User: I want to learn what makes a nanobody better against SecB, the bacterial protein-export chaperone. Here are the two chains.
Target, SecB: MTAENGAQGAVSPSLNILAQYIKDLSFENPGAPRSLQGRENAPAININVNVNANPISGSDFDVVLTLNAEAKDGDKILFAAELVYGGVFRIAGFPQEHMLPVLFIECPRLLFPFARQIIADVTRNGGFPPLMIDPIDFSQMFAQRVAEEQAKAQVQAVPN
Starting nanobody: QVQLQESGGGLVQAGGSLRLSCAASGRTALIFAVGWFRQAPGKEREFVAAIYWIGGSTNYADSVKGRFTISRDNAKNTVYLQMNSLKPEDTAVYYCAAKLFSLAVGRFAYWGQGTQVTVSS
Where does the nanobody sit?

Expert: On a surface of SecB built from helix residues such as L100, P101, F104, F142, R145, V146 and E149, plus strand residues N50 to S57 and F61. It mixes greasy side chains with polar and charged ones. From the binder, CDR1 places A29 on SecB's F61 and F32 against L100, V146 and E149. CDR2 brings Y52, W53 and I54. CDR3 adds F101, L103 and K99, which forms a salt bridge with SecB's E149. Residues are numbered by simple count along each chain, not by an antibody scheme. Nobody has measured binding here: the structures and the effects of mutations are all output from a structure prediction model.

User: Start with CDR1. A29 is a small side chain resting on SecB's F61. What does A29F do?

Expert: It is predicted to be deleterious, so the parent stays as it was. Alanine's contact with F61 is replaced by a phenylalanine that the model cannot place with confidence. A likely reason is size: the larger ring may not fit where a methyl group did.

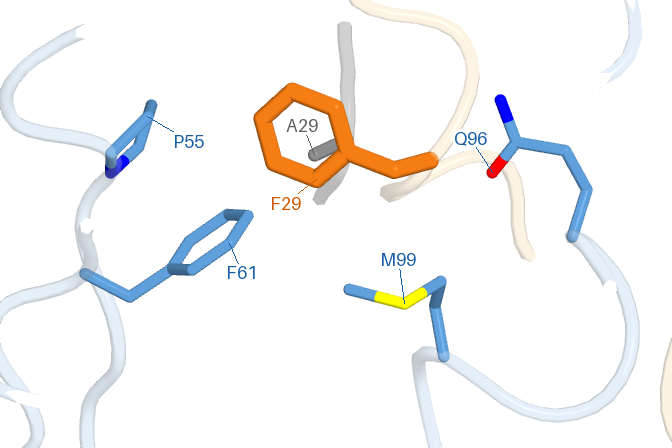
Close-up of A29F, with the old side chain in gray, the new one in orange and SecB's P55, F61, Q96 and M99 in blue. These views use one predicted model apiece and draw its polar contacts as dashes; the discussion ignores those that don't recur across predictions.

User: Now CDR3. V105 lies against SecB's K152. What about V105T, similar in shape but more polar?

Expert: Neutral, by the prediction, and the parent is kept. The valine's contact with K152 is no longer steady once threonine is there, yet the overall result hardly moves. That contact probably contributes little.

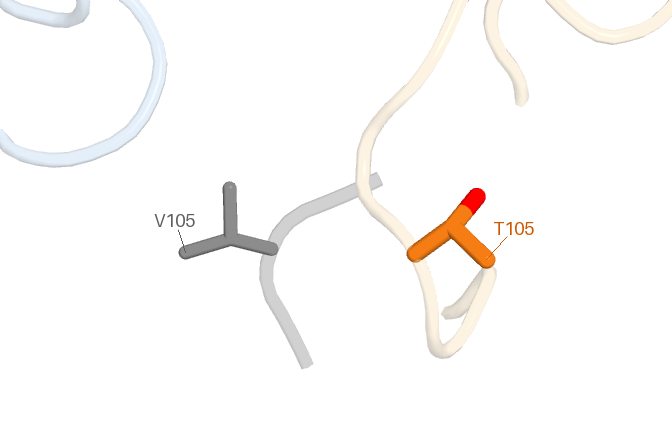
Close-up of V105T, with the old binder laid onto the new pose and no SecB residue near enough to be drawn.

User: Back to A29, this time with leucine, and a second mutation in CDR3: A29L with F108Y. F108 has no steady contact with SecB.

Expert: The modelled interface deteriorates, and neither mutation is carried forward. Neither new side chain is placed confidently, and alanine's contact with F61 is lost. Leucine's extra bulk at position 29 is a plausible cause, but the pair was not separated, so F108Y may share the blame.

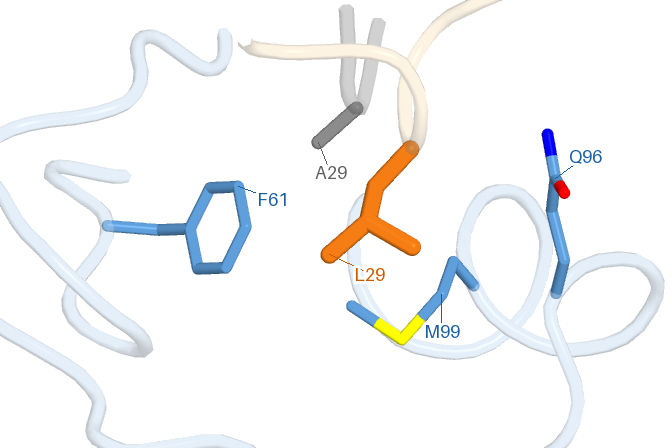
Close-up of A29L from the A29L and F108Y mutant, with SecB's F61, Q96 and M99 drawn.

User: Next, a pair that reaches into CDR2: I31V, a slight trim in CDR1, and Y52Q, which swaps an aromatic ring for an amide. Y52 sits on SecB's A153.

Expert: This mutant is predicted to be beneficial, and both mutations enter the parent. Position 31 only grazes SecB's L100 before and after. Position 52 changes partner, from A153 to Q150. An amide suits a polar neighbor such as Q150, which may explain the gain, though the two mutations were never tested apart.

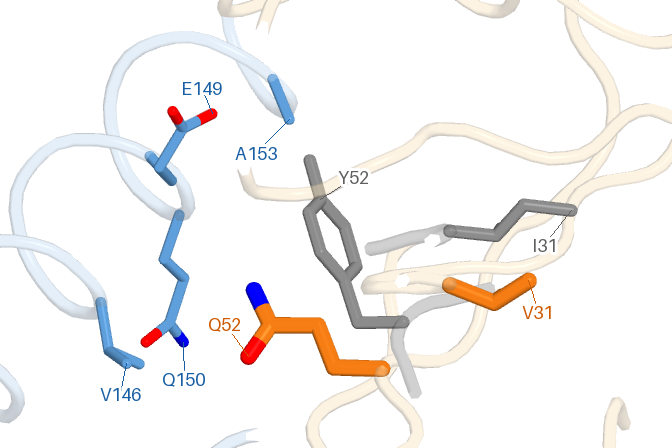
Close-up of Y52Q and I31V, with SecB's V146, E149, Q150 and A153 drawn.

User: In that new parent, A29 touches both F61 and M99 of SecB. What if A29F returns, together with V105P?

Expert: Deleterious again in the prediction, so the parent is unchanged. Neither F29 nor P105 is placed with confidence, and the contacts of A29 with F61 and M99 and of V105 with K152 go with them. The result fits the idea that position 29 has little room, but what V105P does alone remains unknown.

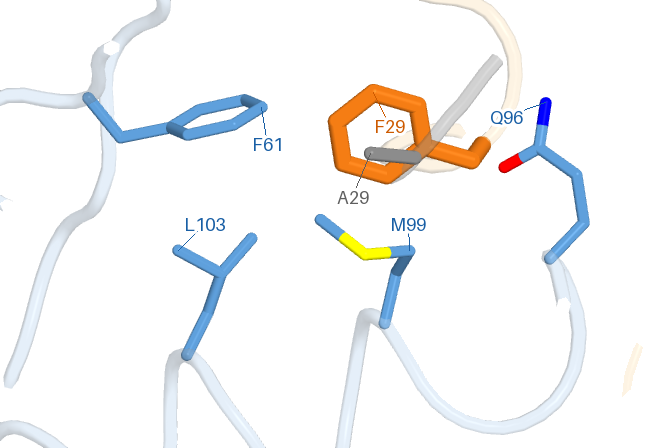
Close-up of A29F from the A29F and V105P mutant, with SecB's F61, Q96, M99 and L103 drawn.

User: CDR2 also holds I54, which lies against SecB's L100 and P101. How does I54F fare?

Expert: The modelled interface improves, and I54F joins the parent. The new phenylalanine keeps P101 and meets F142, while the contact with L100 drops out. A broad aromatic side chain probably suits this proline and phenylalanine better than isoleucine does.

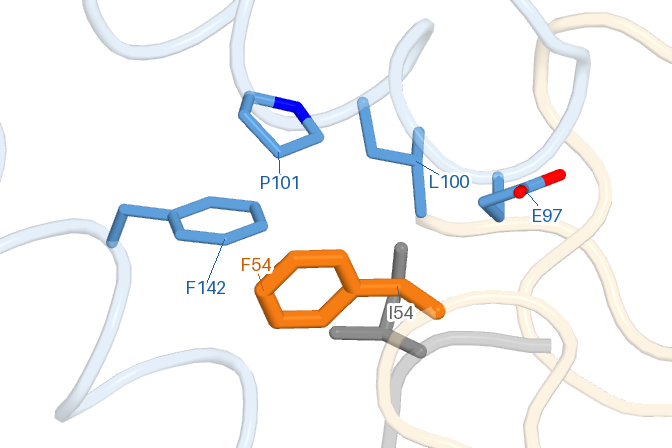
Close-up of I54F, with SecB's E97, L100, P101 and F142 drawn.

User: F32 in CDR1 touches SecB's L100, V146 and E149. Since E149 is charged, could a polar side chain serve, as in F32Q?

Expert: It is predicted to be strongly deleterious, and the parent keeps F32. The glutamine has no confident placement, so none of the three contacts can be counted on. Presumably a polar amide is a poor substitute for an aromatic ring beside L100 and V146.

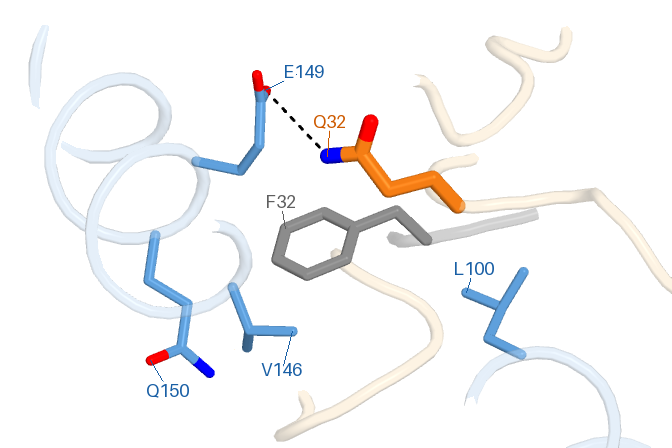
Close-up of F32Q, with SecB's L100, V146, E149 and Q150 drawn.

User: G106, in CDR3, only brushes SecB's E149, K152 and Q156. Does G106Y make more of that spot?

Expert: The prediction is deleterious, and G106 stays in the parent. Y106 does gain contacts: it rests on K152, and its backbone hydrogen-bonds to Q156. The binder's F54 also picks up V146, while its L30 loses SecB's L103. On balance these contacts do not explain the decline.

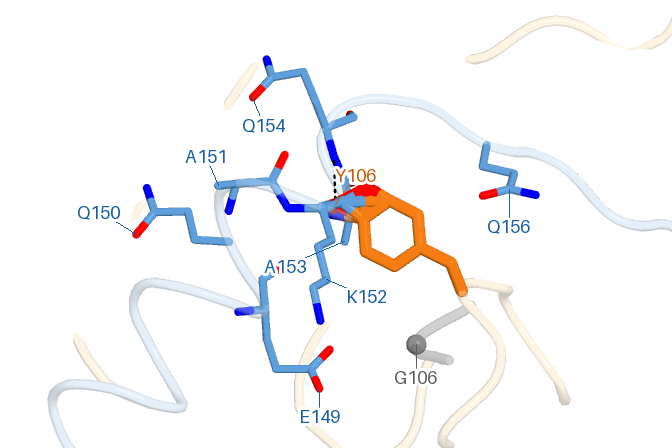
Close-up of G106Y, with SecB's E149, Q150, A151, K152, A153, Q154 and Q156 drawn.

User: Then two CDR1 mutations at once: L30D and F32V. L30 sits among SecB's A53, P55, L103 and F104.

Expert: Strongly deleterious, according to the prediction; the parent is retained. Neither D30 nor V32 is placed confidently. A negative charge is an unlikely match for such greasy surroundings, and valine is smaller than phenylalanine and lacks its ring. The pair does not show how much each mutation costs.

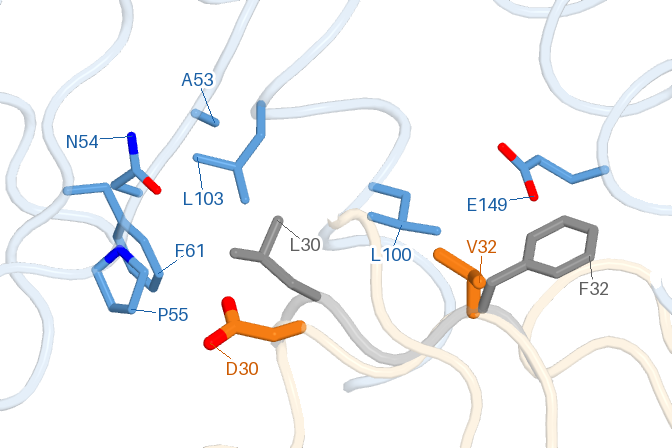
Close-up of L30D and F32V, laid onto the earlier design's pose, with SecB's A53, N54, P55, F61, L100, L103 and E149 drawn.

User: F101 in CDR3 touches SecB's L100, F104, F142, R145, V146 and E149. F101Y keeps the ring and adds only a hydroxyl. What happens?

Expert: The modelled interface deteriorates, so F101 remains in the parent. Y101 still meets L100, F104, F142 and R145 but loses V146 and E149. Elsewhere, the binder's V105 gains K152 and its L30 loses SecB's L103. The added polar group may sit poorly in this mostly greasy setting.

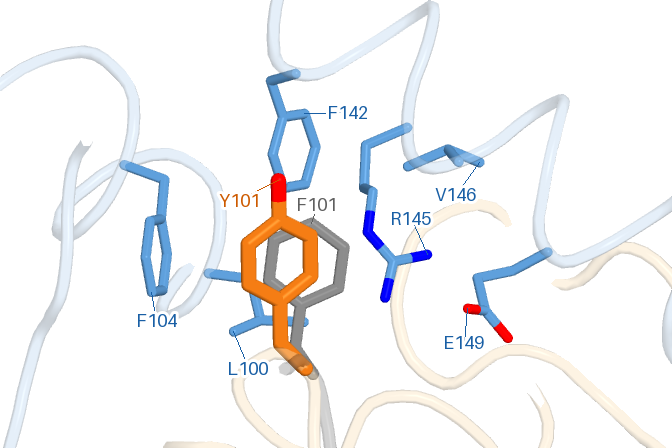
Close-up of F101Y, with SecB's L100, F104, F142, R145, V146 and E149 drawn.

User: What about F32H combined with W53L? W53 is the CDR2 residue lying on SecB's Q96.

Expert: A large loss is predicted, and the parent stands. The model is unsure where either new side chain goes, so the contacts of F32 and W53 are both in doubt. Histidine is more polar than phenylalanine, and leucine lacks tryptophan's wide ring system. Since F32Q alone was already strongly deleterious, F32H could account for much of this, but W53L is not isolated.

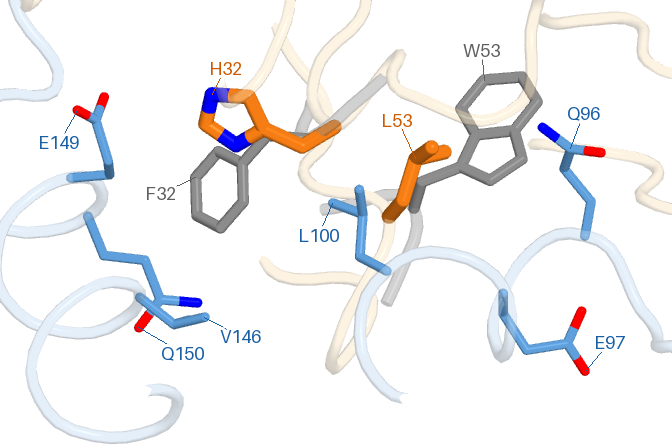
Close-up of F32H and W53L, with SecB's Q96, E97, L100, V146, E149 and Q150 drawn.

User: Try the gentlest change at that CDR1 position, then: F32Y, on its own.

Expert: Even this is predicted to be strongly deleterious, and F32 is kept. Tyrosine retains the ring, yet it is not placed confidently against L100, V146 and E149. The hydroxyl is the only addition, so the site probably tolerates neither its polarity nor its extra size.

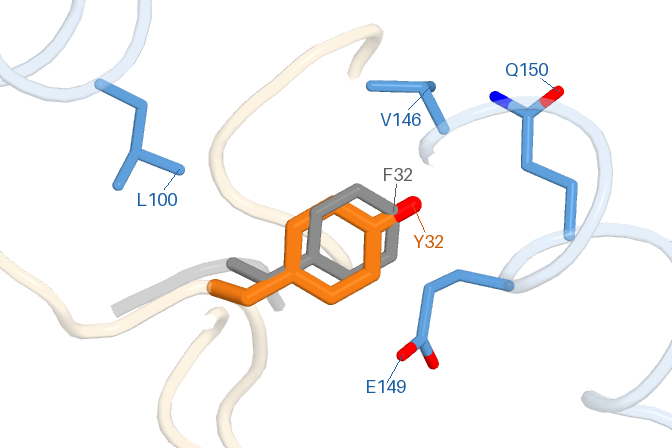
Close-up of F32Y, with SecB's L100, V146, E149 and Q150 drawn.

User: Q52 now hydrogen-bonds to SecB's Q150. What if it becomes lysine while G106 becomes serine: Q52K with G106S?

Expert: The modelled interface deteriorates sharply, and neither mutation is adopted. K52 and S106 both lack a confident pose, and the Q52 to Q150 hydrogen bond is no longer supported. Lysine's charge may be a poor replacement for the neutral amide, but G106S could also contribute.

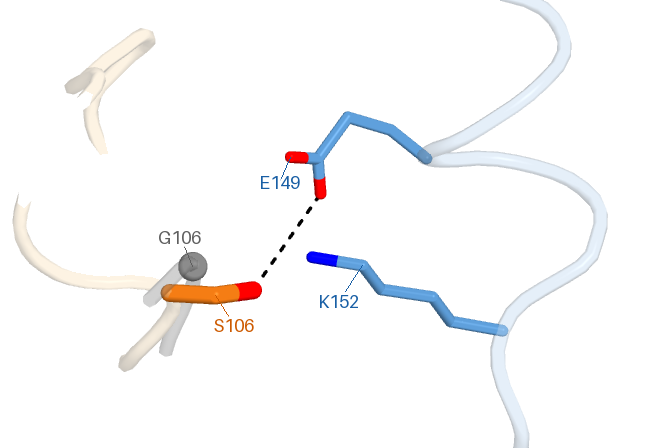
Close-up of G106S from the Q52K and G106S mutant, with SecB's E149 and K152 drawn.

User: And F101Y once more, now with T28S? T28, in CDR1, hydrogen-bonds to SecB's Q96 through both its backbone and its side chain.

Expert: Deleterious in the prediction, so the parent does not change. S28 keeps only the backbone hydrogen bond, and Y101 again loses V146 and E149. The binder's R27 loses its hydrogen bond to the backbone of I56, and L30 loses L103. New contacts from S102 to R145, L103 to N50 and V105 to K152 do not make up for it. F101Y alone was already deleterious, so the share due to T28S is unclear.

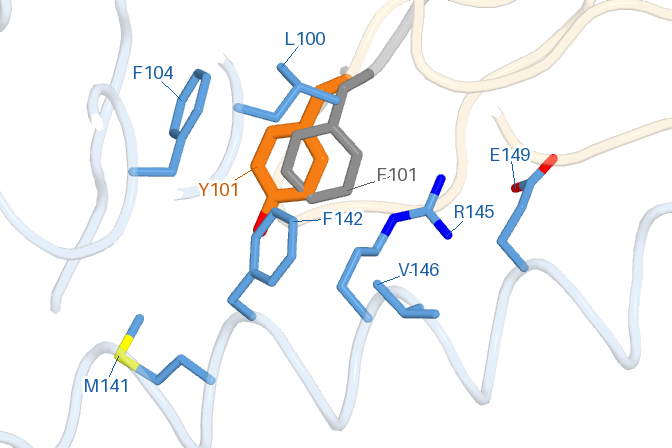
Close-up of F101Y from the T28S and F101Y mutant, with SecB's L100, F104, M141, F142, R145, V146 and E149 drawn.

User: The binder's own L103, in CDR3, rests on SecB's R145. What does L103Y do?

Expert: It is predicted to be strongly beneficial, and it enters the parent. Y103 keeps R145 and adds V51, F104, M141 and F142, plus a side-chain hydrogen bond to the backbone of F142. The binder's R27 and S102 also gain hydrogen bonds, to P55 and R145, while N74 loses E97 and F101 loses V146. Tyrosine probably succeeds here because it offers both a ring for greasy neighbors and a hydroxyl for hydrogen bonding.

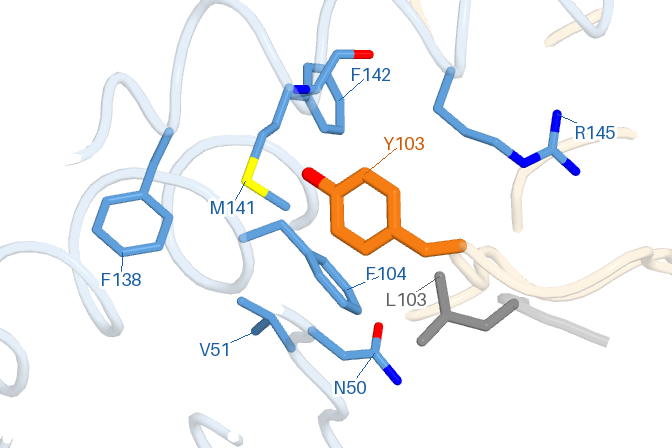
Close-up of L103Y, with SecB's N50, V51, F104, F138, M141, F142 and R145 drawn.

User: So which design comes out best overall?

Expert: The one carrying I31V, Y52Q, I54F and L103Y, predicted to be far better than the start, with moderate confidence in its interface.
Best design: QVQLQESGGGLVQAGGSLRLSCAASGRTALVFAVGWFRQAPGKEREFVAAIQWFGGSTNYADSVKGRFTISRDNAKNTVYLQMNSLKPEDTAVYYCAAKLFSYAVGRFAYWGQGTQVTVSS

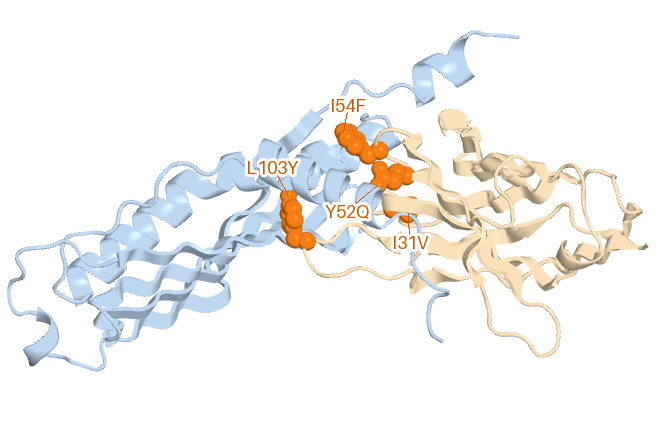
The whole complex of the best design, with SecB in pale blue, the binder in pale orange and the side chains that differ from the start as orange spheres.

User: What, then, does this surface of SecB want from a binder?

Expert: The predictions favor greasy and aromatic side chains at the center of the contact, with polar groups only where they find a partner. At binder position 32, keep phenylalanine: Q and Y each fail alone, and H and V fail in pairs. At 101, phenylalanine is also favored over tyrosine. At 54, an aromatic ring beats isoleucine against P101 and F142. At 103, tyrosine is favored, joining ring contacts to a hydrogen bond with F142's backbone.

Keep position 29 small, since phenylalanine fails there alone and leucine fails in a pair. At 52, an amide facing Q150 looks better than tyrosine or lysine, though both comparisons come from paired mutations. Leave G106 alone: tyrosine is deleterious, and serine appears only in a failed pair. Keeping L30, W53 and T28 is sensible but less certain, because their replacements were never tested singly. K99, with its salt bridge to E149, was never varied. Position 105 seems forgiving, at least toward threonine.

Above all, avoid putting polarity or charge among the greasy contacts, and avoid judging by contact count alone: G106Y gains contacts and is still predicted to be worse.